Student: The target is a bacterial YCII-related domain-containing protein: MTTLFAIHALDRDGALPVRLAHYDAHKAFLSDTSAHGVRIVMSGPLMSDDGEAMIGSLFLVEAPDRSHVEAFNRADPFHAAGIWRAVTITRFLRRQG

The starting minibinder is: QEEEEELEKEAERIFKEYGIDMKELSPSSMLYVARYFYKEAKKKGDPRQAKVMEFLLRKYAKQ

Predicted complex (target, then binder):
């Protein structure tokens, strides 16, 4: 009935202070995803190799189809804040985990 | 005090340069952003920015 999708979002240059400014709103948005028909399996920031800076976002979600995932991504306060320069949504087949 | 008002105005100008509306920030968001700009000030050797951000950190750490 539901399918897994990976959301891979990379921040634009200079986004980090803006990401921090909107981080509480982002967390509040993620606390109730049922309105979008989406269940978050896991999510978190993508990090620079030295572990010092957040450089993006990664989500693994369950949803009925791609359009639900697209709507969920568009509703994220991070989207409205314009922090992501590139977002890809890809169907994922769980083999392990 | 008048000095504290000037420090806050400077912080607002710095935030605005990055498109951040300081008046709309929650206390915790204020601390996240101020810590970022404090670290940046130390890296680039900007003691005035470090002072401005240290003021914000002290003010908003008390809630």
């Amino acid at each position: 009935m539901t399918t897994l999708f990976a959301i891979h979002a990379l921040d634009r240059d200079g986004a980090l202070p803006v990401r921090l400014a909107h981080y509480d709103a982002h967390k509040a948005f993620l606390s109730d995803t049922s309105a979008h028909g989406v269940r978050i399996v896991m999510s978190g920031p993508l990090m620079s190799d030295d572990g010092e800076a957040m450089i993006g976002s990664l989500f693994l979600v369950e949803a009925p189809d791609r359009s639900h995932v697209e709507a969920f991504n568009r509703a994220d306060p991070f989207h409205a804040a314009g922090i992501w320069r590139a977002v890809t949504i890809t169907r994922f087949l769980r083999r392990q985990g | 005090q008048e000095e504290e008002e000037e420090l806050e105005k400077e912080a607002e100008r710095i935030f605005k340069e990055y498109g951040i509306d300081m008046k709309e920030l929650s206390p915790s968001s204020m601390l996240y952003v101020a810590r970022y700009f404090y670290k940046e000030a130390k890296k680039k050797g900007d003691p005035r920015q470090a002072k401005v951000m240290e003021f914000l950190l002290r003010k908003y750490a008390k809630q």

Tutor: Every structure and outcome here comes from computational prediction, not from an assay.

Student: Following Tyr18Met/Ser29His, how does the binder compare with the starting sequence?

Tutor: It is predicted to bind far worse. Originally, binder Tyr18 rests against target Pro17, while binder Ser29 touches target Ala21 and hydrogen-bonds to its backbone. The mutant has no reliable placement on the target. Histidine may fit poorly so near that backbone, but either swap could be responsible.

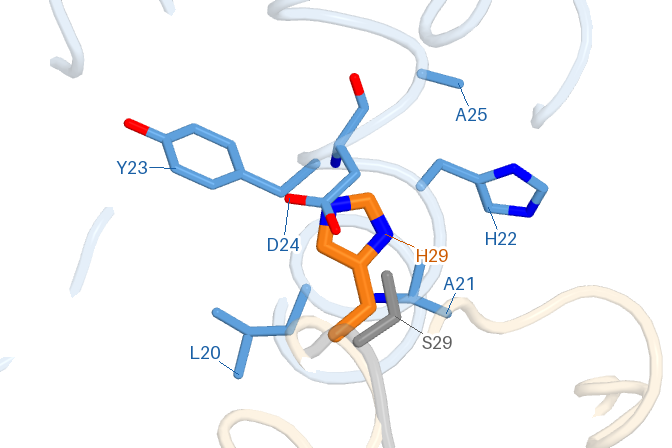
Ser29His overlaid on the earlier pose, with the old side chain gray, the new one orange, and target residues, including Ala21 and Asp24, blue. Dashes in these pictures mark polar contacts in a single prediction; only those that persist from model to model count as bonds in the text.

Student: I'm tempted to drop Ser29Asn/Phe37Ile. Would I miss a better binder?

Tutor: No, predicted binding falls sharply. Binder Phe37 lies against target Pro17, and aromatic rings often pair well with proline. Isoleucine may lose that fit, but with no dependable bound structure, I can't separate this from the swap at position 29.

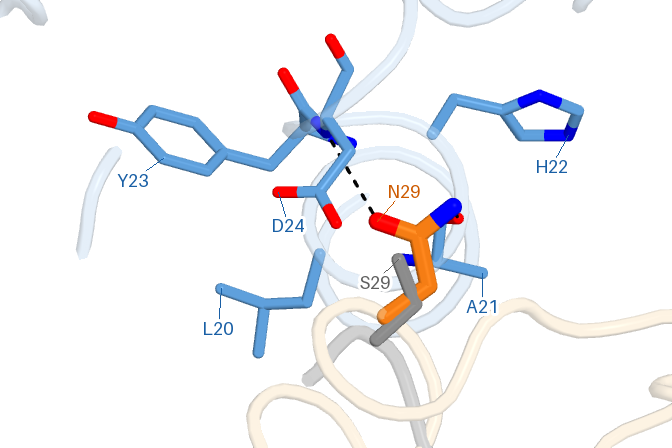
Ser29Asn beside target residues Leu20 through Asp24.

Student: Would Tyr32Gln be a step backward?

Tutor: No, the prediction is more like standing still. Tyr32, on the binder's second helix, touches target Leu20 and Tyr23, whereas glutamine reaches only Leu20. The ring's contact with Tyr23 apparently adds little.

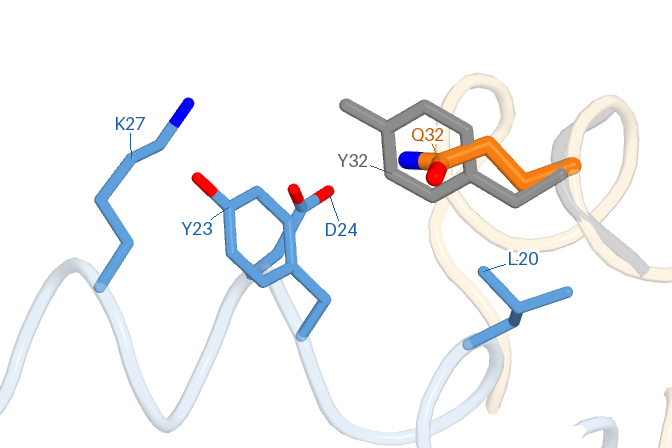
Tyr32Gln with target Leu20, Tyr23, Asp24 and Lys27.

Student: How does Tyr18Met/Tyr32Trp/Tyr36Leu compare with the parent sequence?

Tutor: Its modelled binding is much weaker, and its position on the target becomes uncertain. Together, these binder tyrosines cover target Leu16, Pro17, Leu20 and Tyr23. The replacements are all hydrophobic, so shape may matter as well as greasiness, though no single swap can be blamed.

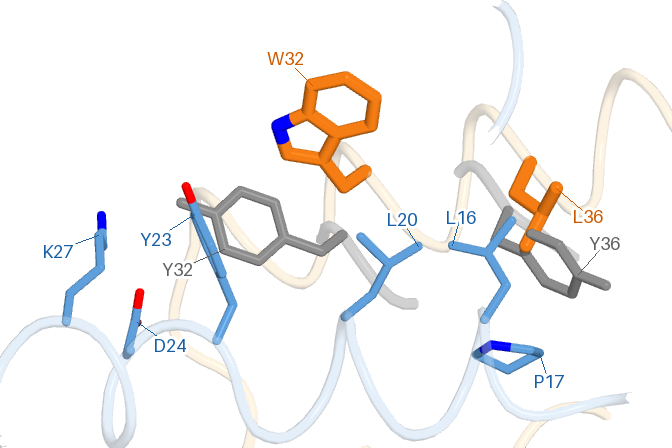
Tyr32Trp/Tyr36Leu near target Leu16, Pro17, Leu20 and Tyr23.

Student: If I discard Tyr18Arg/Ile20Leu, do I lose a better binder?

Tutor: No, it is expected to bind far worse. Binder Arg18 gives up target Pro17 and only grazes Val18. In the binder's loop, Leu20 keeps isoleucine's contacts with target Pro17 and Val18 but misses Ala21. Binder Ser26 also loses its hydrogen bond to target Asp24, suggesting that the disturbance spreads.

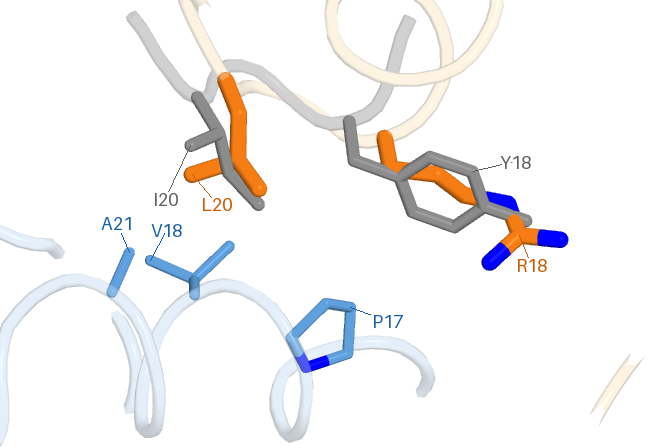
Tyr18Arg/Ile20Leu with target Pro17, Val18 and Ala21.

Student: Would Glu2Leu/Tyr32Arg set the binder back?

Tutor: No, it is a predicted step forward and becomes the parent sequence. Binder Arg32 keeps tyrosine's contacts with target Leu20 and Tyr23, adding a hydrogen bond to Leu20's backbone and a salt bridge with Asp24. Arginine suits such a site because it has a nonpolar stem and a positive tip. Binder position 2 has no lasting target contact either way, so Arg32 is the likelier contributor, though this pair doesn't isolate it.

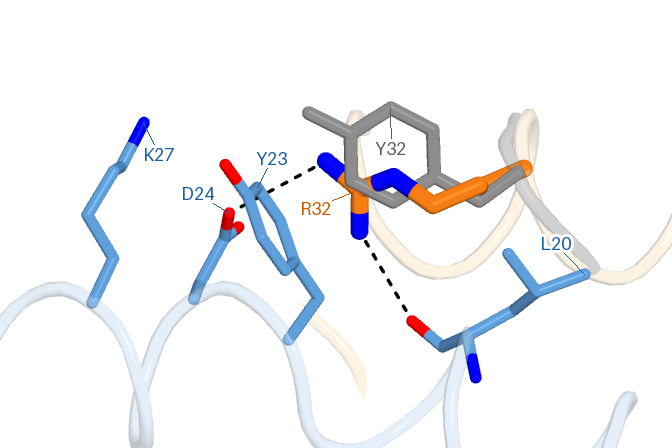
Tyr32Arg with target Leu20, Tyr23, Asp24 and Lys27.

Student: After Ser29Ala/Val33Phe/Phe37Val, how does binding compare?

Tutor: It is computed to be far weaker, with no clear docking arrangement. In the parent sequence, Ser29 now hydrogen-bonds to target Asp24, which alanine's side chain cannot do. Binder Val33 nestles against target Leu20 and Ala21, where phenylalanine may be too large, while binder Val37 may fall short of target Pro17. Any of these could contribute.

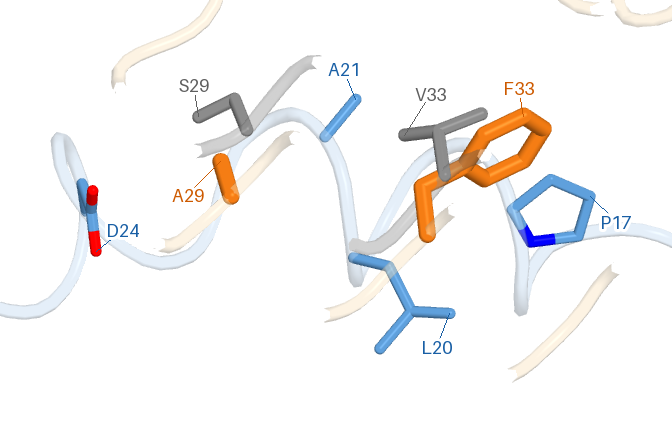
Ser29Ala/Val33Phe with target Pro17, Leu20, Ala21 and Asp24.

Student: Would leaving out Ile20Asn/Val33Trp mean missing an improvement?

Tutor: No, predicted binding drops steeply, and no trustworthy complex emerges. Binder Ile20 normally covers target Pro17, Val18 and Ala21, a nonpolar patch that probably suits asparagine poorly. Tryptophan at binder position 33 could also prop the helices apart.

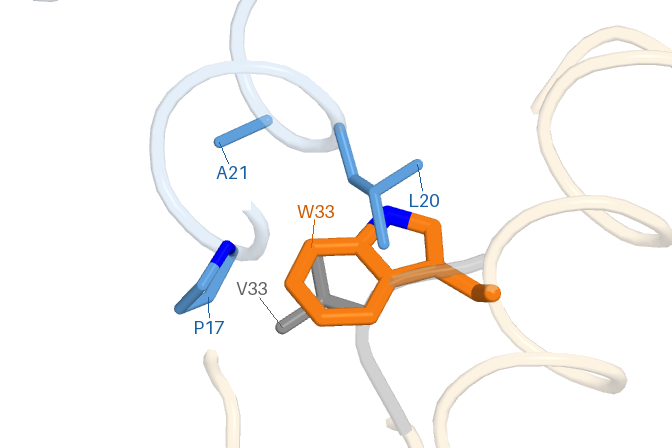
Val33Trp with target Pro17, Leu20 and Ala21.

Student: Is Ser26Tyr/Ser29Asn a step backward?

Tutor: Yes, modelled binding worsens. Ser26 in the binder's loop hydrogen-bonds to target Asp24, which tyrosine only brushes. Binder Asn29 replaces serine's bond to Asp24 with bonds to the target backbone at Ala21 and Asp24. Meanwhile, binder Arg32 loses its backbone bond and sits near target Lys27, another positive charge. The losses seem to outweigh the gains.

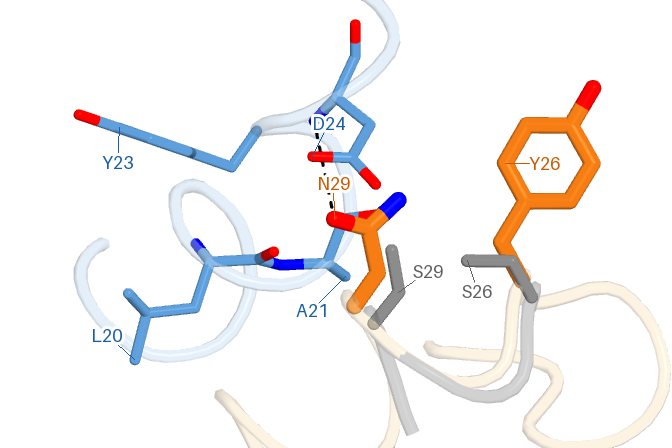
Ser26Tyr/Ser29Asn with target Leu20, Ala21, Tyr23 and Asp24.

Student: How does Ser29Glu fare against the parent sequence?

Tutor: It is predicted to bind worse. Binder Glu29 touches target Ala21 and Asp24, but serine's hydrogen bond is gone and a negative charge now sits beside that aspartate. Repulsion in place of a hydrogen bond plausibly explains the decline.

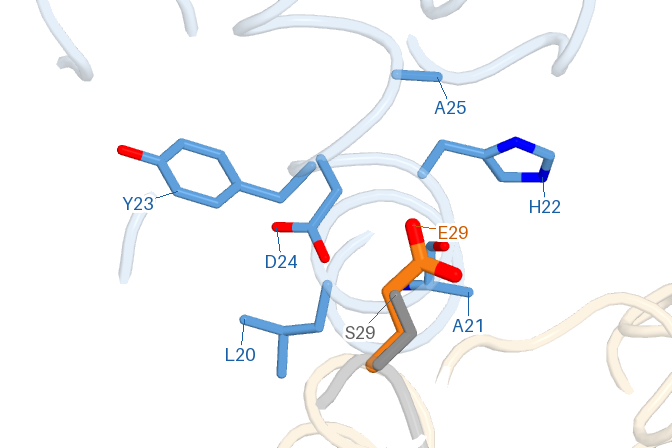
Ser29Glu beside target residues Leu20 through Ala25.

Student: Suppose I skip Ile20Gly/Tyr36Val. Am I passing up a better binder?

Tutor: No, computed binding is far poorer, with no settled placement. Glycine removes the binder side chain covering target Pro17, Val18 and Ala21. Valine replaces the ring that spans target Leu16, Pro17 and Leu20. Together they probably strip away too much nonpolar surface.

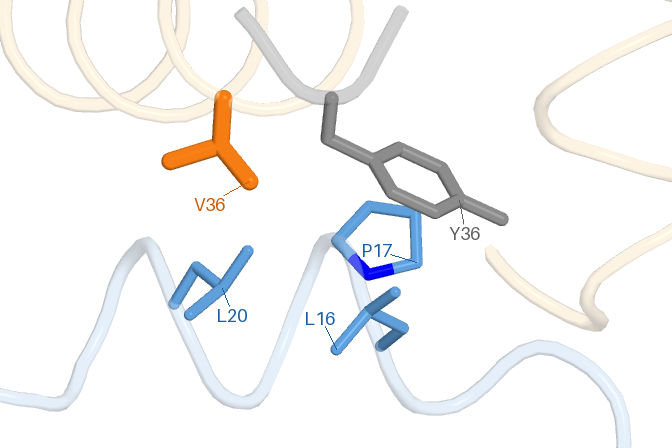
Tyr36Val with target Leu16, Pro17 and Leu20.

Student: Would Leu25Glu/Ser29Val/Val33Glu lose ground?

Tutor: Yes, a great deal in the prediction, which leaves the bound arrangement unresolved. Binder Leu25 and Val33 both meet target Ala21, so the glutamates may force charges against a nonpolar surface. Valine also lacks the hydroxyl that binder Ser29 offers target Asp24. Their separate costs are unknown.

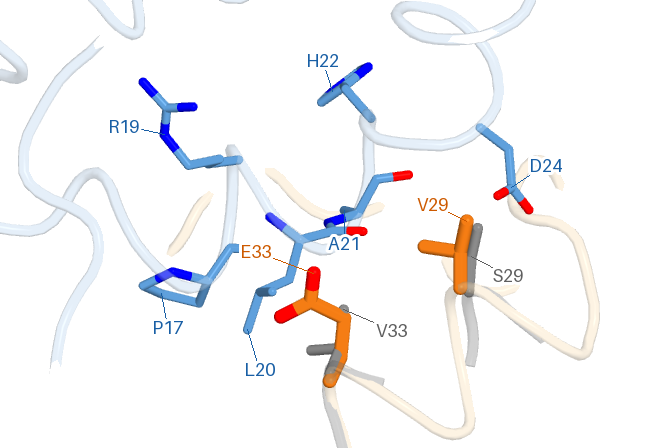
Ser29Val/Val33Glu overlaid on the earlier pose, near target Leu20, Ala21 and Asp24.

Student: Following Ser29Asn/Arg32Tyr/Phe37Met, where does the binder stand?

Tutor: Far below the parent sequence in predicted binding. Binder Asn29 again bonds to the target backbone. However, binder Tyr32, while still touching target Leu20 and Tyr23, lacks arginine's salt bridge and backbone bond. Binder Met37 also fails to keep phenylalanine's contact with target Pro17. Either swap could account for the decline.

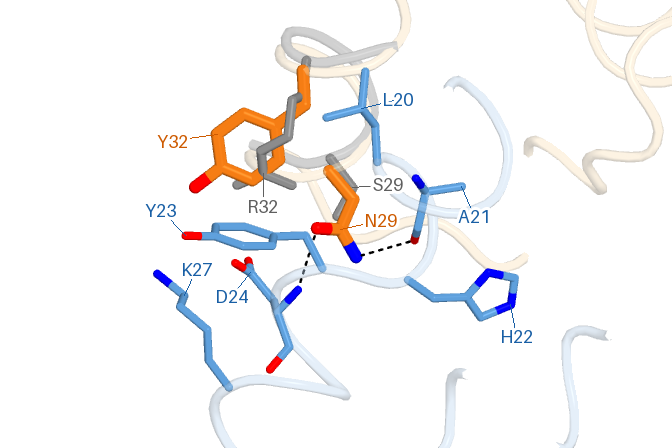
Ser29Asn/Arg32Tyr near target Leu20, Ala21, Tyr23 and Asp24.

Student: I'm tempted to drop Ser29Asn on its own. Would I miss a better binder?

Tutor: Yes, keep it: predicted binding improves, and this becomes the parent sequence. Where serine bonds to target Asp24, binder Asn29 lies against both Ala21 and Asp24 and hydrogen-bonds to their backbone. Its neutral amide can both donate and accept hydrogen bonds. That apparently outweighs binder Arg32 losing its backbone bond and approaching target Lys27. The result also points to the accompanying swaps as the trouble in the earlier Asn29 mutants, most clearly Ser26Tyr.

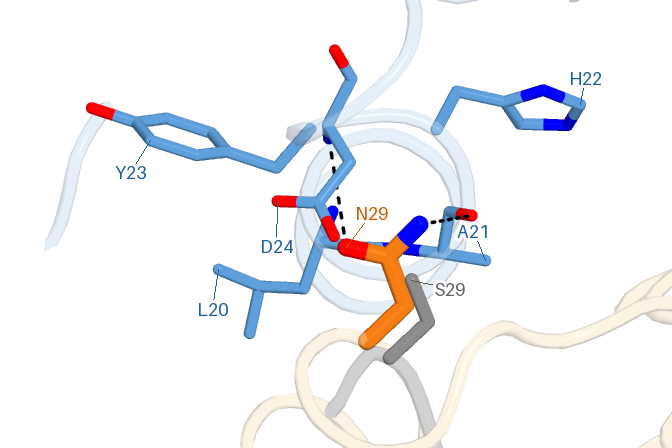
Ser29Asn beside target residues Leu20 through Asp24.

Student: Would Asn29Trp/Tyr36Ala be a move backward?

Tutor: Yes, expected binding is much worse, and the binder can't be placed with confidence. Tryptophan may be too bulky where asparagine meets the target backbone, and alanine removes the ring covering target Leu16, Pro17 and Leu20. The two effects can't be separated here.

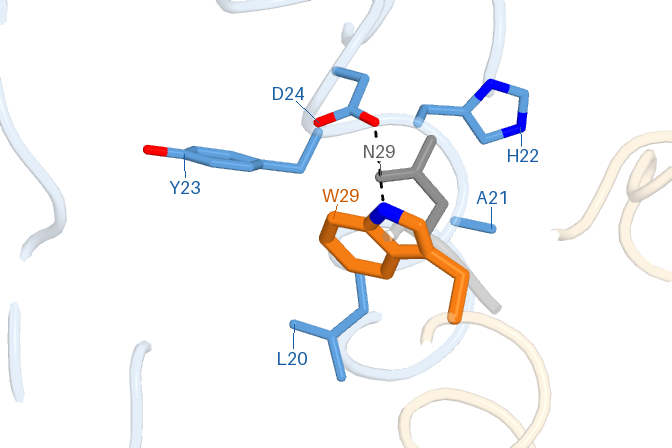
Asn29Trp beside target residues Leu20 through Asp24.

Student: With Arg32Tyr alone, how does binding compare?

Tutor: It is predicted to be far weaker. Binder Tyr32 still touches target Leu20 and Tyr23, and it removes the positive charge near target Lys27, but the salt bridge with Asp24 disappears. Since binder Leu2 stays, this isolates the value of Arg32, most likely through that charge pairing.

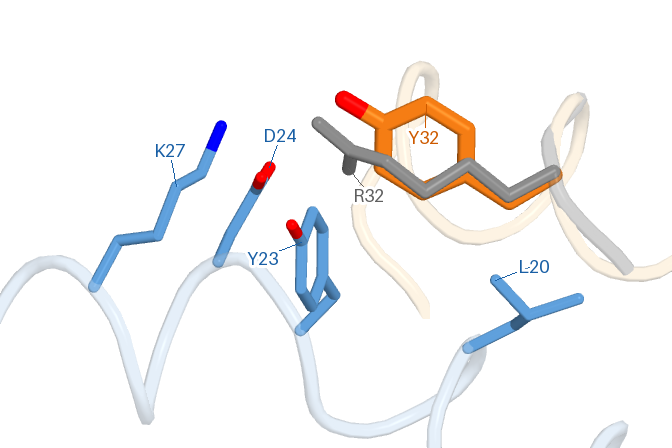
Arg32Tyr with target Leu20, Tyr23, Asp24 and Lys27.

Student: Would dropping Glu4Asp/Ser26Thr/Glu54Ala cost me a better binder?

Tutor: Yes, modelled binding improves, so all three swaps enter the parent sequence. Binder Thr26 preserves serine's hydrogen bond to target Asp24 and also presses against that residue, presumably helped by its extra methyl group. Positions 4 and 54, in the binder's first and third helices, make no persistent target contact before or after. Threonine offers the visible explanation, but its share isn't isolated.

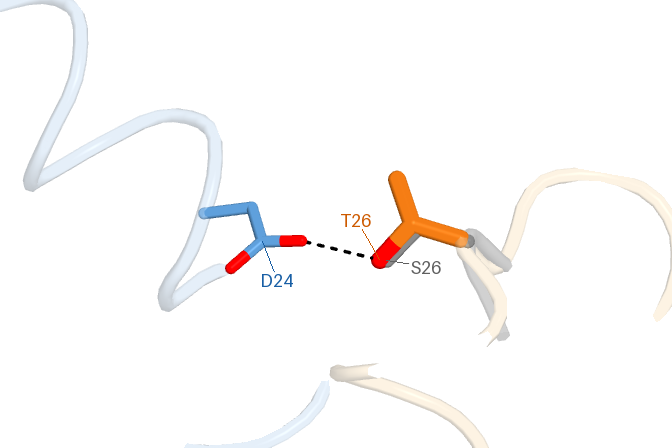
Ser26Thr with target Asp24.

Student: Would Ser28Arg/Arg32Phe be a step backward?

Tutor: Yes, a large one by prediction. Binder Ser28 hardly reaches target Asp24, whereas Arg28 forms a salt bridge with it, touches Tyr23 and comes near Lys27. Binder Phe32 keeps the contacts with target Leu20 and Tyr23 but loses the original bridge. Binder Thr26 also loses its packing against Asp24, and binder Asn29 its bond to that residue's backbone. A salt bridge from another position apparently cannot replace the original network.

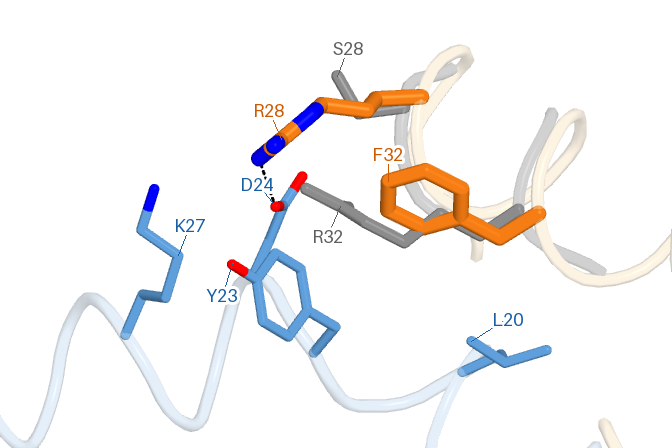
Ser28Arg/Arg32Phe with target Leu20, Tyr23, Asp24 and Lys27.

Student: Which design comes out best overall?

Tutor: The one carrying Glu2Leu/Glu4Asp/Ser26Thr/Ser29Asn/Tyr32Arg/Glu54Ala. It is predicted to bind far better than the start, with a confidently modelled interface. Its sequence is: QLEDEELEKEAERIFKEYGIDMKELTPSNMLRVARYFYKEAKKKGDPRQAKVMAFLLRKYAKQ

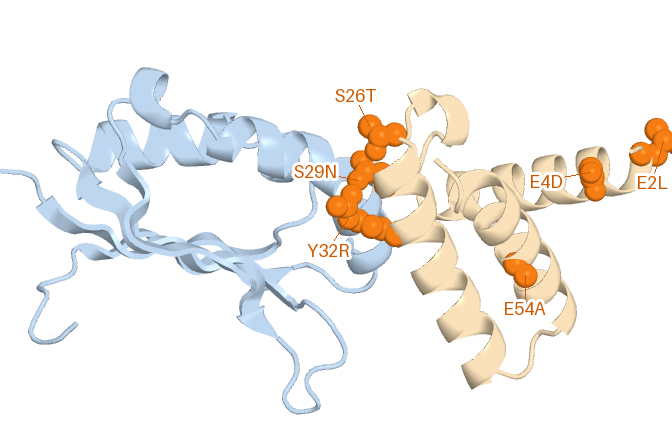
The final complex, with the target pale blue, the binder pale orange, and side chains that differ from the start as orange spheres.

Student: So what does this target want from a binder?

Tutor: The predictions favor a fitted nonpolar surface beside a polar network. Binder Tyr18, Tyr36 and Phe37 gather aromatic rings around target Pro17, with Tyr36 also reaching target Leu16 and Leu20. Binder Ile20, Leu25 and Val33 supply aliphatic side chains around target Ala21. Every mutant altering this group fares much worse, though each carries several swaps, so the individual requirements are less certain.

The polar network centers on target Asp24. There the predictions favor arginine at binder position 32 for packing and a salt bridge, asparagine at 29 for backbone hydrogen bonds, and a small hydroxyl side chain, threonine or serine, at 26. Single swaps support the first two choices directly.

They disfavor a negative charge at binder position 29, a bulky ring at 26, and an aromatic replacement for Arg32, even with arginine added at 28. More tentatively, they argue against large rings at 29 or 33, and against shrinking the nonpolar side chains or making them polar or charged.